# A minibinder against a viral metagenome glycosyltransferase

The target is a glycosyltransferase from a viral metagenome, or possibly one domain of it: MRYLVFTSAGDNTNFDTLWIADDQPYDIYVVYYGDSDERWNRYKAKVKYAERRKGSKFQNFYHVYTHMAELVSEYDYVFILDDDILISPKDINAMFHIAEQYDLLICQPAFENRSIISHPITKRSRGILLAYTNFVEVNVPLYSRAALAKLMSLYDTSLIGWGVDYLSVFANGIAHTDRYAIVHSIGCSNPTLKDKGLVDRELELIPDWDKRKELWLDYASKHGFYSYPLTTYKTLTLTDDQEV

The starting design is a minibinder of 66 residues: SRLDRYVRMALRQNGDLDIFDFRYERIDDDDDDDDDDDWERYRVFSGDELVAIVFVYRGEVSVELI

Predicted complex (target, then binder):
């Protein structure tokens, strides 16, 4: 199995210090959207694949998916992380193994209490291995090759980022109850603005940034995608997992 | 109601097609998340059986099936 971590990185990032280990089993593809040559050279030196491009994470990933299709097709799983996520190399590797072990189409780590938490179902609960859901958040999704191909067949670069998590599930089948998961046994943190000390204004320069949700709603309306509750169907406890 | 609709949608997706009369019991918040949140939490019963926990957060409905 081959594992790829993708991130679109700005000037205030955590990937180049926190996600890297000498014996990491995954490759990293970074797209740098900032303007610093010093940062570009530093990031480029630390990863297997590097590119400079203005855009949001999924706009830049779509470019890579289409421009470097042969390269991307060699990976069985792709972890598409926001560049400021606090997660260790050991935990990144564990996410890939859990996705493979449980045959997950899409999954994510769970957010620690001090993290920004936008959706209650993503908040880490102790004693739980994973929870099967119909939702994996756009900031930390890990895709199987099959799930990624279905998402990319529908993705439109007018979608900046908002709604790509919903699109992922519509593309791969909203009826699944055991193919999407929040992996509670593995935690991560989405740092607050206070923790970062600065708002990242570069992403706000993307055309129509203020219309991100409206762009999704228009897209969803055109495709007949409906609102649905974010649902946890079943949890596996660490004890239950040991009996399998 | 909107909660009824969403609870039925989640149950239907899980194959539970015949559960439709719900009684809701609000879960009182006594943790430190109260300062930060518009969270409302409800136990959802069909008869005496707990069938779901419902969360409402900033207009978003989430359902945890039992």
């Amino acid at each position: 199995m081959r594992y790829l971590v993708f991130t679109s990185a700005g000037d205030n990032t955590n990937f180049d210090t926190l996600w890297i280990a000498d014996d990491q089993p995954y490759d990293i593809y970074v797209v740098y959207y900032g303007d610093s040559d010093e940062r570009w050279n530093r990031y480029k030196a630390k990863v297997k694949y590097a590119e400079r491009r203005k855009g949001s994470k999924f706009q830049n990933f779509y470019h890579v998916y289409t421009h470097m299709a042969e390269l991307v097709s060699e990976y069985d799983y792709v972890f598409i992380l926001d560049d400021d996520i606090l997660i260790s190399p050991k935990d990144i590797n564990a996410m890939f193994h859990i996705a493979e072990q449980y045959d997950l189409l899409i999954c994510q780590p769970a957010f620690e209490n001090r993290s920004i938490i936008s959706h209650p179902i993503t908040k880490r609960s102790r004693g739980i291995l994973l929870a099967y859901t119909n939702f994996v958040e756009v900031n930390v999704p890990l895709y199987s090759r099959a799930a990624l191909a279905k998402l990319m067949s529908l993705y439109d670069t007018s979608l900046i980022g908002w709604g790509v998590d919903y699109l992922s599930v519509f593309a791969n089948g909203i009826a699944h109850t055991d193919r999407y998961a929040i992996v509670h046994s593995i935690g991560c943190s989405n740092p607050t603005l206070k923790d970062k000390g600065l708002v990242d204004r570069e992403l706000e320069l993307i055309p129509d940034w203020d219309k991100r949700k409206e762009l999704w709603l228009d897209y969803a309306s055109k495709h007949g995608f409906y609102s649905y509750p974010l649902t946890t169907y079943k949890t596996l406890t660490l004890t239950d997992d040991q009996e399998v | 109601s909107r909660l009824d609709r969403y609870v039925r949608m989640a149950l239907r997706q899980n194959g539970d097609l015949d559960i439709f009369d719900f009684r809701y019991e609000r879960i009182d918040d006594d943790d430190d998340d109260d300062d930060d949140d518009d969270w409302e939490r409800y136990r959802v019963f069909s008869g005496d059986e707990l069938v779901a926990i419902v969360f409402v957060y900033r207009g978003e409905v989430s359902v945890e099936l039992i």

All structures and binding effects described here are computed, and none is measured.

The site centres on a target strand running from Leu230 to Tyr233. The binder's fourth strand pairs with it through backbone hydrogen bonds, which join Val61, Val63 and Leu65 to target Leu230 and Thr232. The binder's first helix lies alongside, presenting Tyr6, Met9, Ala10, Gln13 and Asn14 to a surface formed by target Ile174, Tyr226, Tyr228, Pro229, Thr231 and Tyr233. At a neighbouring patch, binder Trp39 and Tyr57 rest against target Pro120, and binder Glu60 hydrogen-bonds to target His119. Each mutant is made from the current lead and compared with it, beginning with the starting design.

1. Asn14 to Tyr is predicted to weaken binding. In the starting design this residue of the first helix lies against target Tyr233. A tyrosine might in principle stack on that ring, but the mutant cannot be placed reliably on the target, so there are no new contacts to explain the result. The larger side chain may simply not fit. Asn14 stays.

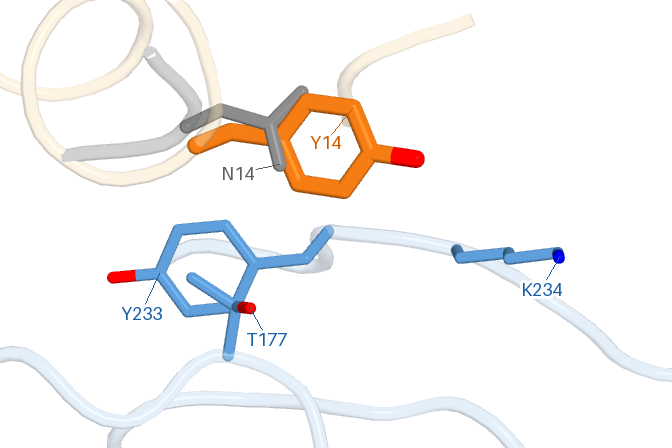
Asn14 to Tyr, with the old side chain in gray, the new one in orange, and target Thr177, Tyr233 and Lys234 in blue. The close-ups each come from a single predicted structure, whose polar contacts are dashed; the text follows the consensus of the predictions, so the two can differ.

2. Gln13 to Met is predicted to be advantageous. The glutamine, also in the first helix, hydrogen-bonds to the backbone of target Ile174 and touches Tyr233. Methionine gives up that bond and settles among target Asn134, Ile174, Tyr228 and Tyr233, while binder Tyr6 loses contact with Tyr228. A flexible, nonpolar side chain appears to suit this largely hydrophobic pocket better than an amide does. The mutant becomes the current lead.

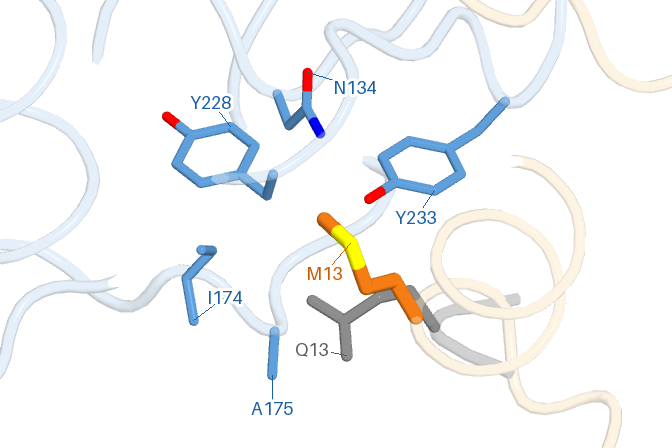
Gln13 to Met among target Asn134, Ile174, Tyr228 and Tyr233.

3. With Glu60 to Arg, predicted affinity falls. From the fourth strand, the glutamate hydrogen-bonds to target His119 and lies against both His119 and Leu230. Arginine exchanges these contacts for a hydrogen bond to the backbone of target Ser118. A carboxylate is probably the better partner for the histidine, and the replacement is dropped.

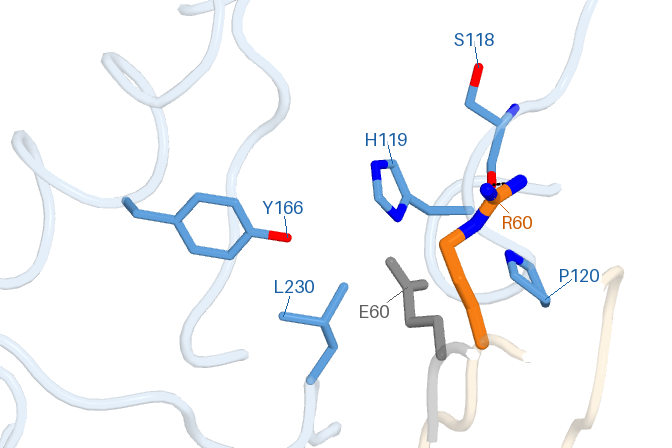
Glu60 to Arg beside target Ser118, His119 and Leu230.

4. The Tyr57 to Asn mutant is predicted to bind worse. The tyrosine, in the third strand, rests on target Pro120, a common pairing of aromatic and proline rings. The shorter, polar asparagine makes no lasting contact with the target. Binder Phe55 now reaches Pro120, but this apparently does not make up for the loss, and Tyr57 is retained.

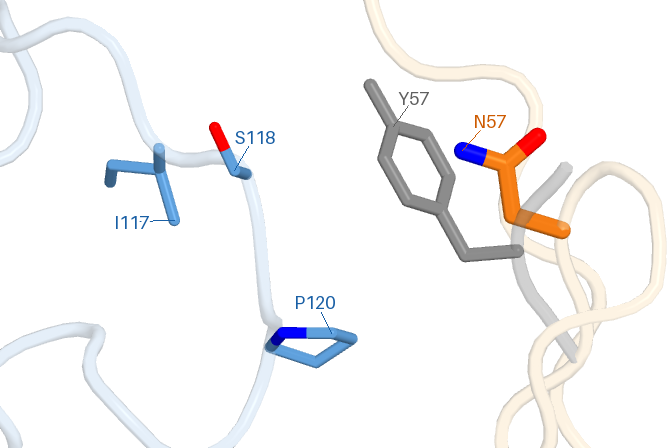
Tyr57 to Asn near target Ile117, Ser118 and Pro120.

5. Ala10 to Thr is predicted to be severely damaging. The alanine's methyl group points from the first helix onto target Thr231, and with threonine there the complex no longer has a dependable arrangement. So large an effect from so small an addition suggests a tight space that cannot take a branched side chain. Threonine's lower preference for helices may also contribute. The current lead keeps alanine.

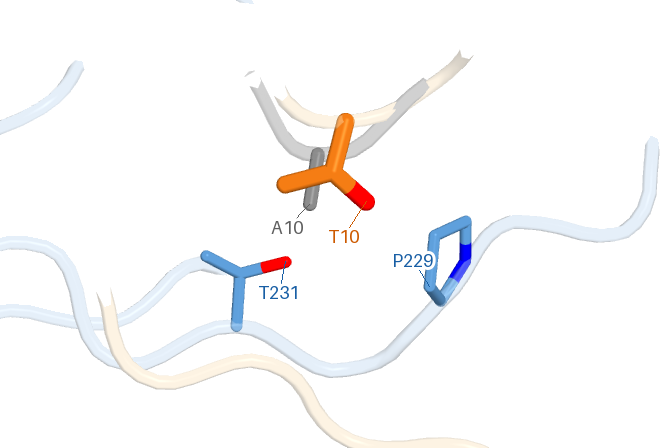
Ala10 to Thr opposite target Pro229 and Thr231.

6. Leu65 to Phe lowers predicted affinity. Either residue, at the end of the fourth strand, touches target Thr231 and forms a backbone hydrogen bond with Thr232. The difference appears at binder Ala10, whose contact shifts from target Thr231 to Pro229. The bulkier ring may therefore nudge the helix out of its seat. Leucine remains.

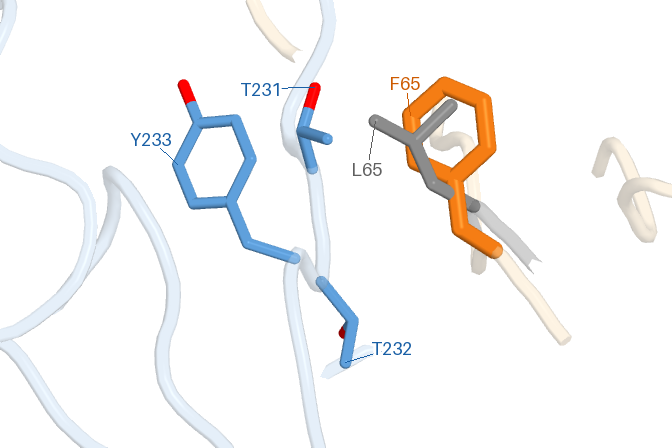
Leu65 to Phe alongside target Thr231, Thr232 and Tyr233.

7. Together, Ala10 to Val and Leu65 to Asn are predicted to weaken binding greatly. Both original residues lean on target Thr231, one from the helix and one from the strand, and the mutant has no convincing bound structure. Valine is branched like the threonine of mutant 5, while asparagine takes away a nonpolar contact. Either could be responsible, and neither is kept.

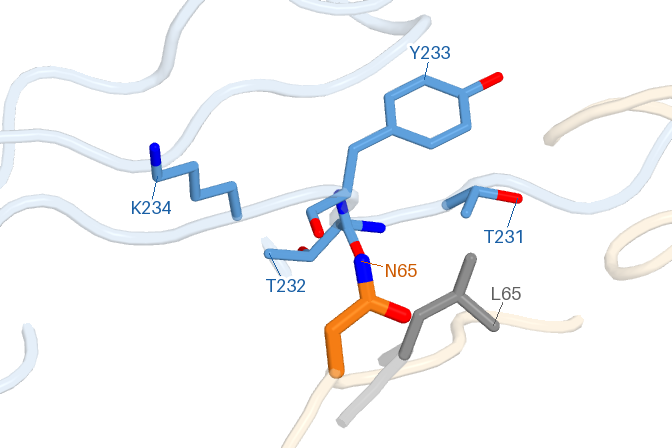
Leu65 to Asn, overlaid on the current lead's pose, with target Thr231, Thr232 and Tyr233.

8. A mutant combining Tyr6 to Asn, Met13 to Gln, Val44 to Ala and Tyr57 to Asp is predicted to bind far worse. In the current lead, Tyr6 touches target Pro229, Met13 fills the pocket by target Ile174, and Tyr57 covers target Pro120. Val44, in the second strand, has no regular partner on the target. The mutant's position is too uncertain to give contacts. Mutants 2 and 4 cast suspicion on positions 13 and 57, although the effects cannot be separated here. The set is discarded.

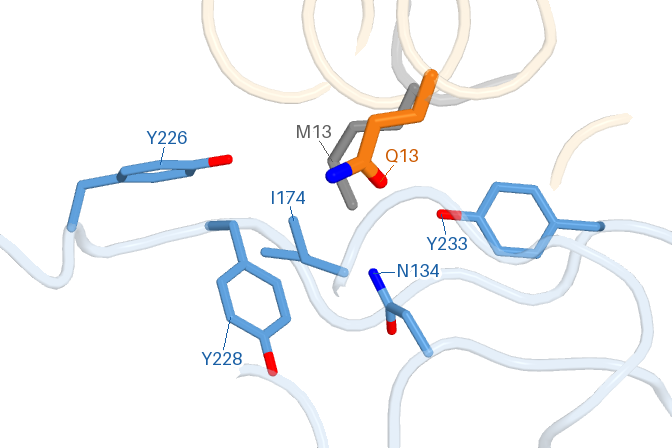
Met13 to Gln, overlaid on the current lead's pose, with target Asn134, Ile174, Tyr228 and Tyr233.

9. Glu60 to Lys is predicted to be damaging. Like arginine, lysine hydrogen-bonds to the backbone of target Ser118. It still touches target His119, but loses the glutamate's hydrogen bond to that residue and its contact with Leu230. Both positive side chains thus point to the same inference, that a bond to Ser118 is a poor exchange for what glutamate provides. Glu60 stays.

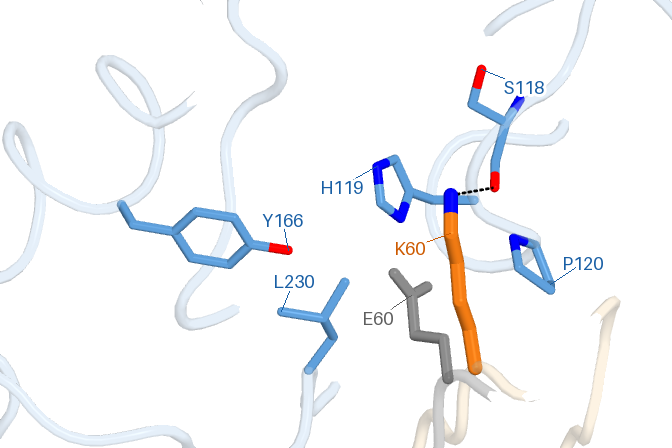
Glu60 to Lys beside target Ser118, His119 and Leu230.

10. With Tyr6 to Asn alone, predicted affinity rises. The smaller side chain preserves the helix's contact with target Pro229, and elsewhere binder Phe55 comes to rest on target Pro120. The tyrosine ring may have become dispensable once it lost contact with target Tyr228, though the contacts do not clearly explain the gain. The same replacement is present in mutant 8, which shows how a combination can conceal a useful member. This mutant is now the current lead.

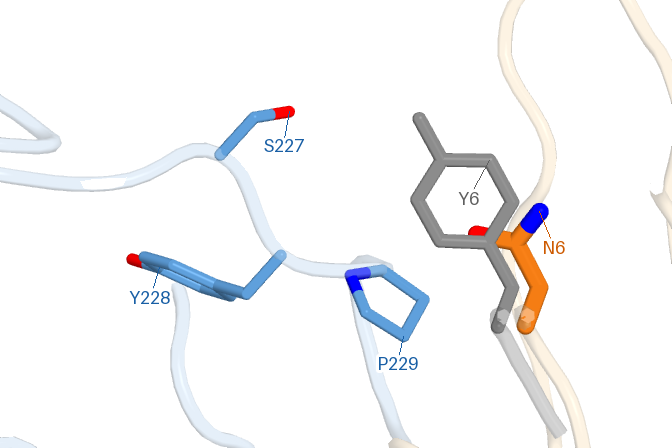
Tyr6 to Asn near target Ser227, Tyr228 and Pro229.

11. The combination of Ala10 to Thr, Met13 to Ser, Phe55 to His and Leu65 to Met is predicted to be highly damaging. It alters the contacts of Ala10 and Leu65 with target Thr231, of Met13 with its pocket, and of Phe55 with target Pro120. No trustworthy complex emerges. Threonine at position 10 could be enough, judging by mutant 5, and serine is probably too short to stand in for methionine. The current lead is unchanged.

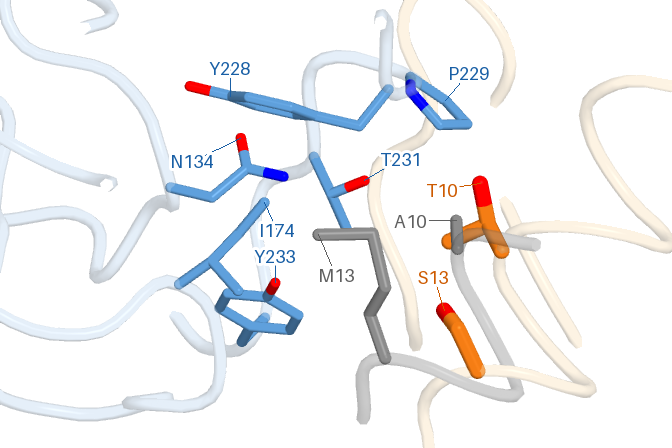
Met13 to Ser and Ala10 to Thr, with target Ile174, Tyr228, Pro229, Thr231 and Tyr233.

12. Ala10 to Ser, paired with Phe55 to Ile, is predicted to strengthen binding. Serine stays against target Thr231 and adds a hydrogen bond to it, offering a hydroxyl without threonine's extra methyl group. In the third strand, isoleucine maintains the nonpolar contact with target Pro120. Elsewhere, binder Asp33 gains a salt bridge to target Lys123, and binder Val61 recovers its backbone bond to target Leu230 as binder Ser62 loses touch with that residue. The serine's bond is a plausible cause, but neither replacement is tested alone. Both pass into the current lead.

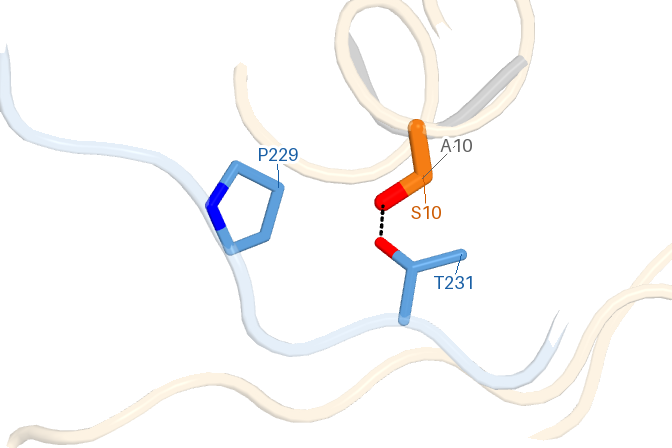
Ala10 to Ser opposite target Pro229 and Thr231.

13. Asp36 to Glu is predicted to be tolerated, with about the same affinity. This residue lies in the binder's acidic loop and forms a salt bridge with target Lys123. The longer glutamate keeps the bridge and also lies against the lysine, but the bridge from binder Asp33 disappears. Gain and loss may cancel, and the replacement is not adopted here.

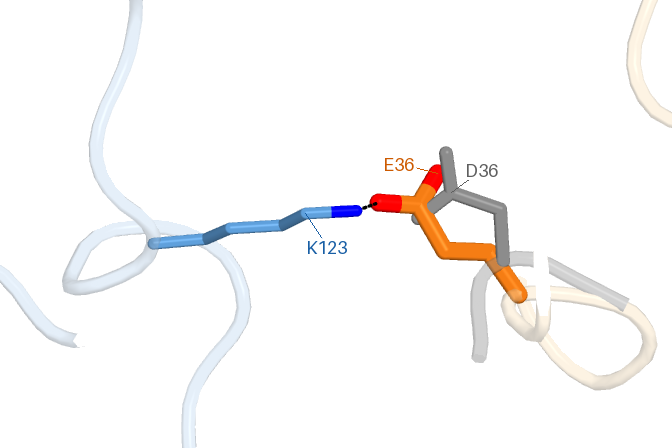
Asp36 to Glu with target Lys123.

14. Glu49 to Arg leaves predicted affinity essentially unchanged. Neither side chain at this position in the third strand engages the target persistently, which probably explains why the charge can be reversed. The salt bridge from binder Asp36 to target Lys123 is lost without evident cost. The current lead keeps Glu49.

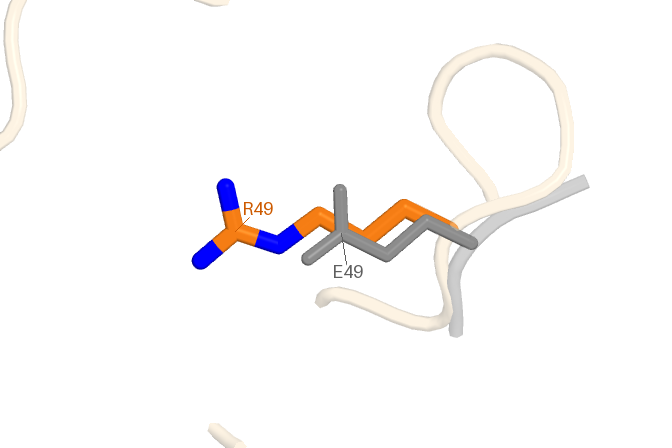
Glu49 to Arg, with no target residue near enough to be drawn.

15. When Asp36 to Trp, Glu60 to Thr, Val61 to Met and Leu65 to Asp are made together, predicted affinity falls steeply. The first two remove the carboxylates that meet target Lys123 and His119. The others lie where the binder's strand pairs with target Leu230 and Thr232, and aspartate is both charged and a poor strand former. Since the mutant finds no well-defined place on the target, these remain possible causes only. None of the replacements is carried forward.

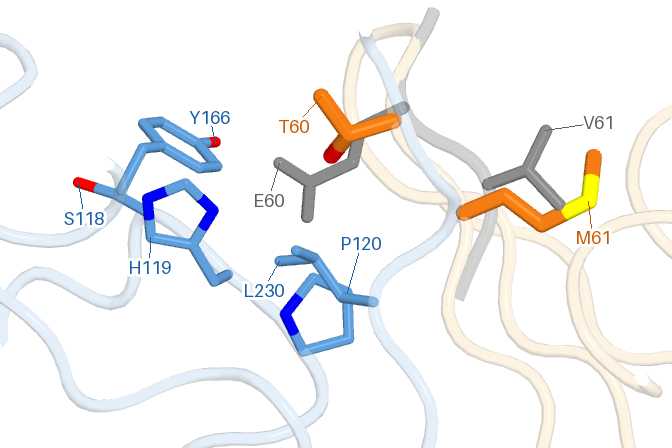
Glu60 to Thr and Val61 to Met, overlaid on the current lead's pose, with target His119, Pro120 and Leu230.

16. Ser10 to Gln with Glu60 to Leu gives a mutant predicted to bind much worse. The original side chains hydrogen-bond to target Thr231 and His119 respectively, and the altered binder cannot be positioned with any assurance. Glutamine is probably too long for the space beside Thr231, and leucine's side chain cannot form a hydrogen bond. Their shares in the loss are unknown, and both are set aside.

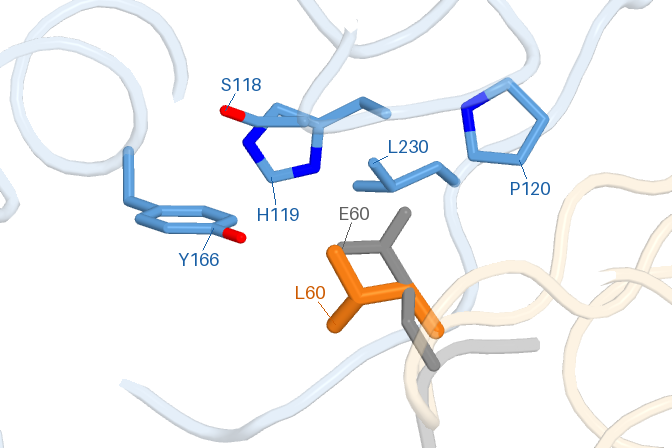
Glu60 to Leu, overlaid on the current lead's pose, with target Ser118, His119 and Leu230.

17. Ser10 to Tyr, Asp36 to Glu, Trp39 to Leu and Tyr57 to Ile are jointly predicted to weaken binding sharply. In the current lead, Ser10 meets target Thr231, Asp36 and its loop neighbour Trp39 meet target Lys123, and both Trp39 and Tyr57 lie on target Pro120. The mutant yields no reliable binding mode. Glu36 is tolerated alone, so crowding at position 10 and the removal of aromatic rings around Pro120 are the likelier causes. The current lead stands.

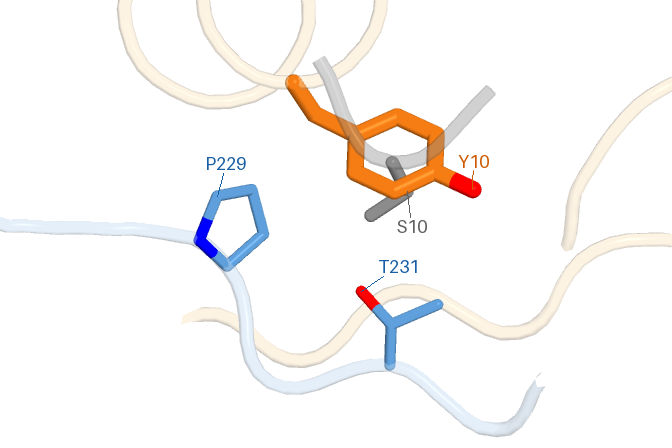
Ser10 to Tyr opposite target Pro229 and Thr231.

18. The set of Asp29 to Pro, Asp36 to Glu, Asp38 to Gly and Glu64 to Ile is predicted to be advantageous. Ile64 touches target Thr232 as the glutamate did, and its branched, nonpolar side chain may favour both the strand conformation and contact with threonine's methyl group. Glu36 keeps the salt bridge to target Lys123 and lies against it, while binder Asp35 gains contact with target Asn113. Positions 29 and 38 have no stable target contact before or after, though proline and glycine could reshape the loop. Glu36 alone makes little difference, and the gain cannot be assigned to any one replacement. All are kept.

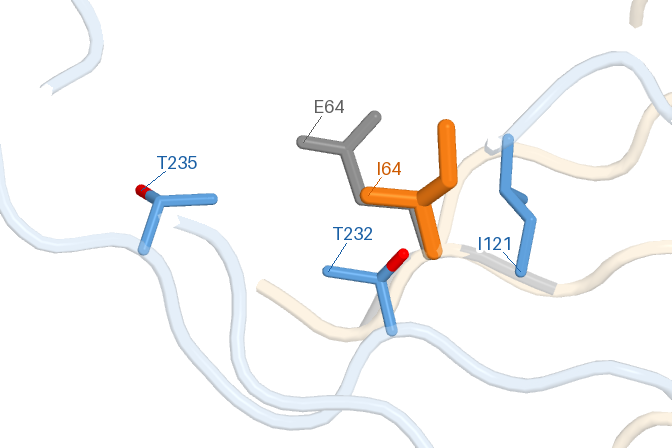
Glu64 to Ile near target Ile121, Thr232 and Thr235.

Mutant 18 is the best design overall, with a confidently modelled interface, and it is predicted to bind far better than the starting design. It carries Asn6, Ser10, Met13, Pro29, Glu36, Gly38, Ile55 and Ile64.

Its sequence is: SRLDRNVRMSLRMNGDLDIFDFRYERIDPDDDDDDEDGWERYRVFSGDELVAIVIVYRGEVSVILI

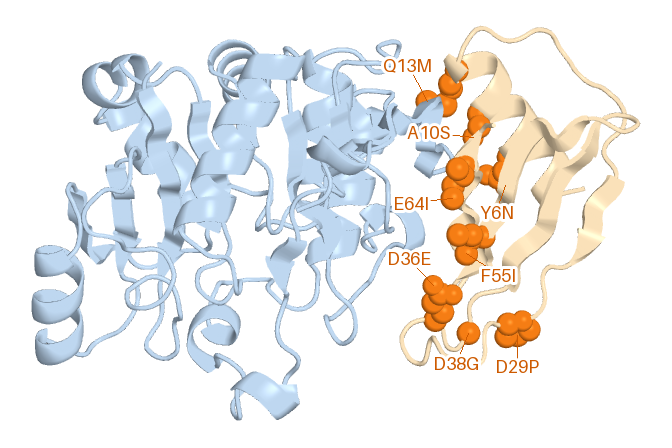
The final complex, with the target in pale blue, the binder in pale orange, and side chains that differ from the start as orange spheres.

For this target, the predictions favour a binder strand whose backbone pairs with target Leu230 and Thr232, here through Val61, Val63 and Leu65. Leucine is preferred to phenylalanine at position 65, and isoleucine fits at 64. On the adjoining helix they favour a flexible, nonpolar residue at 13 for the pocket lined by target Ile174, Tyr228 and Tyr233, and a small, unbranched residue at 10, alanine or serine, against target Thr231. Binder Met9 and Asn14 complete that face, and asparagine serves better than tyrosine at 6.

At the neighbouring patch, the predictions favour glutamate at binder position 60 for target His119, and aromatic or nonpolar side chains at 39, 55 and 57 around target Pro120. Acidic loop residues meet target Lys123, although no single salt bridge appears essential. The predictions argue against a positive charge at 60, a short polar residue at 57 and tyrosine at 14. Above all they argue against a branched or large side chain at 10, since every mutant carrying one is predicted to bind far worse.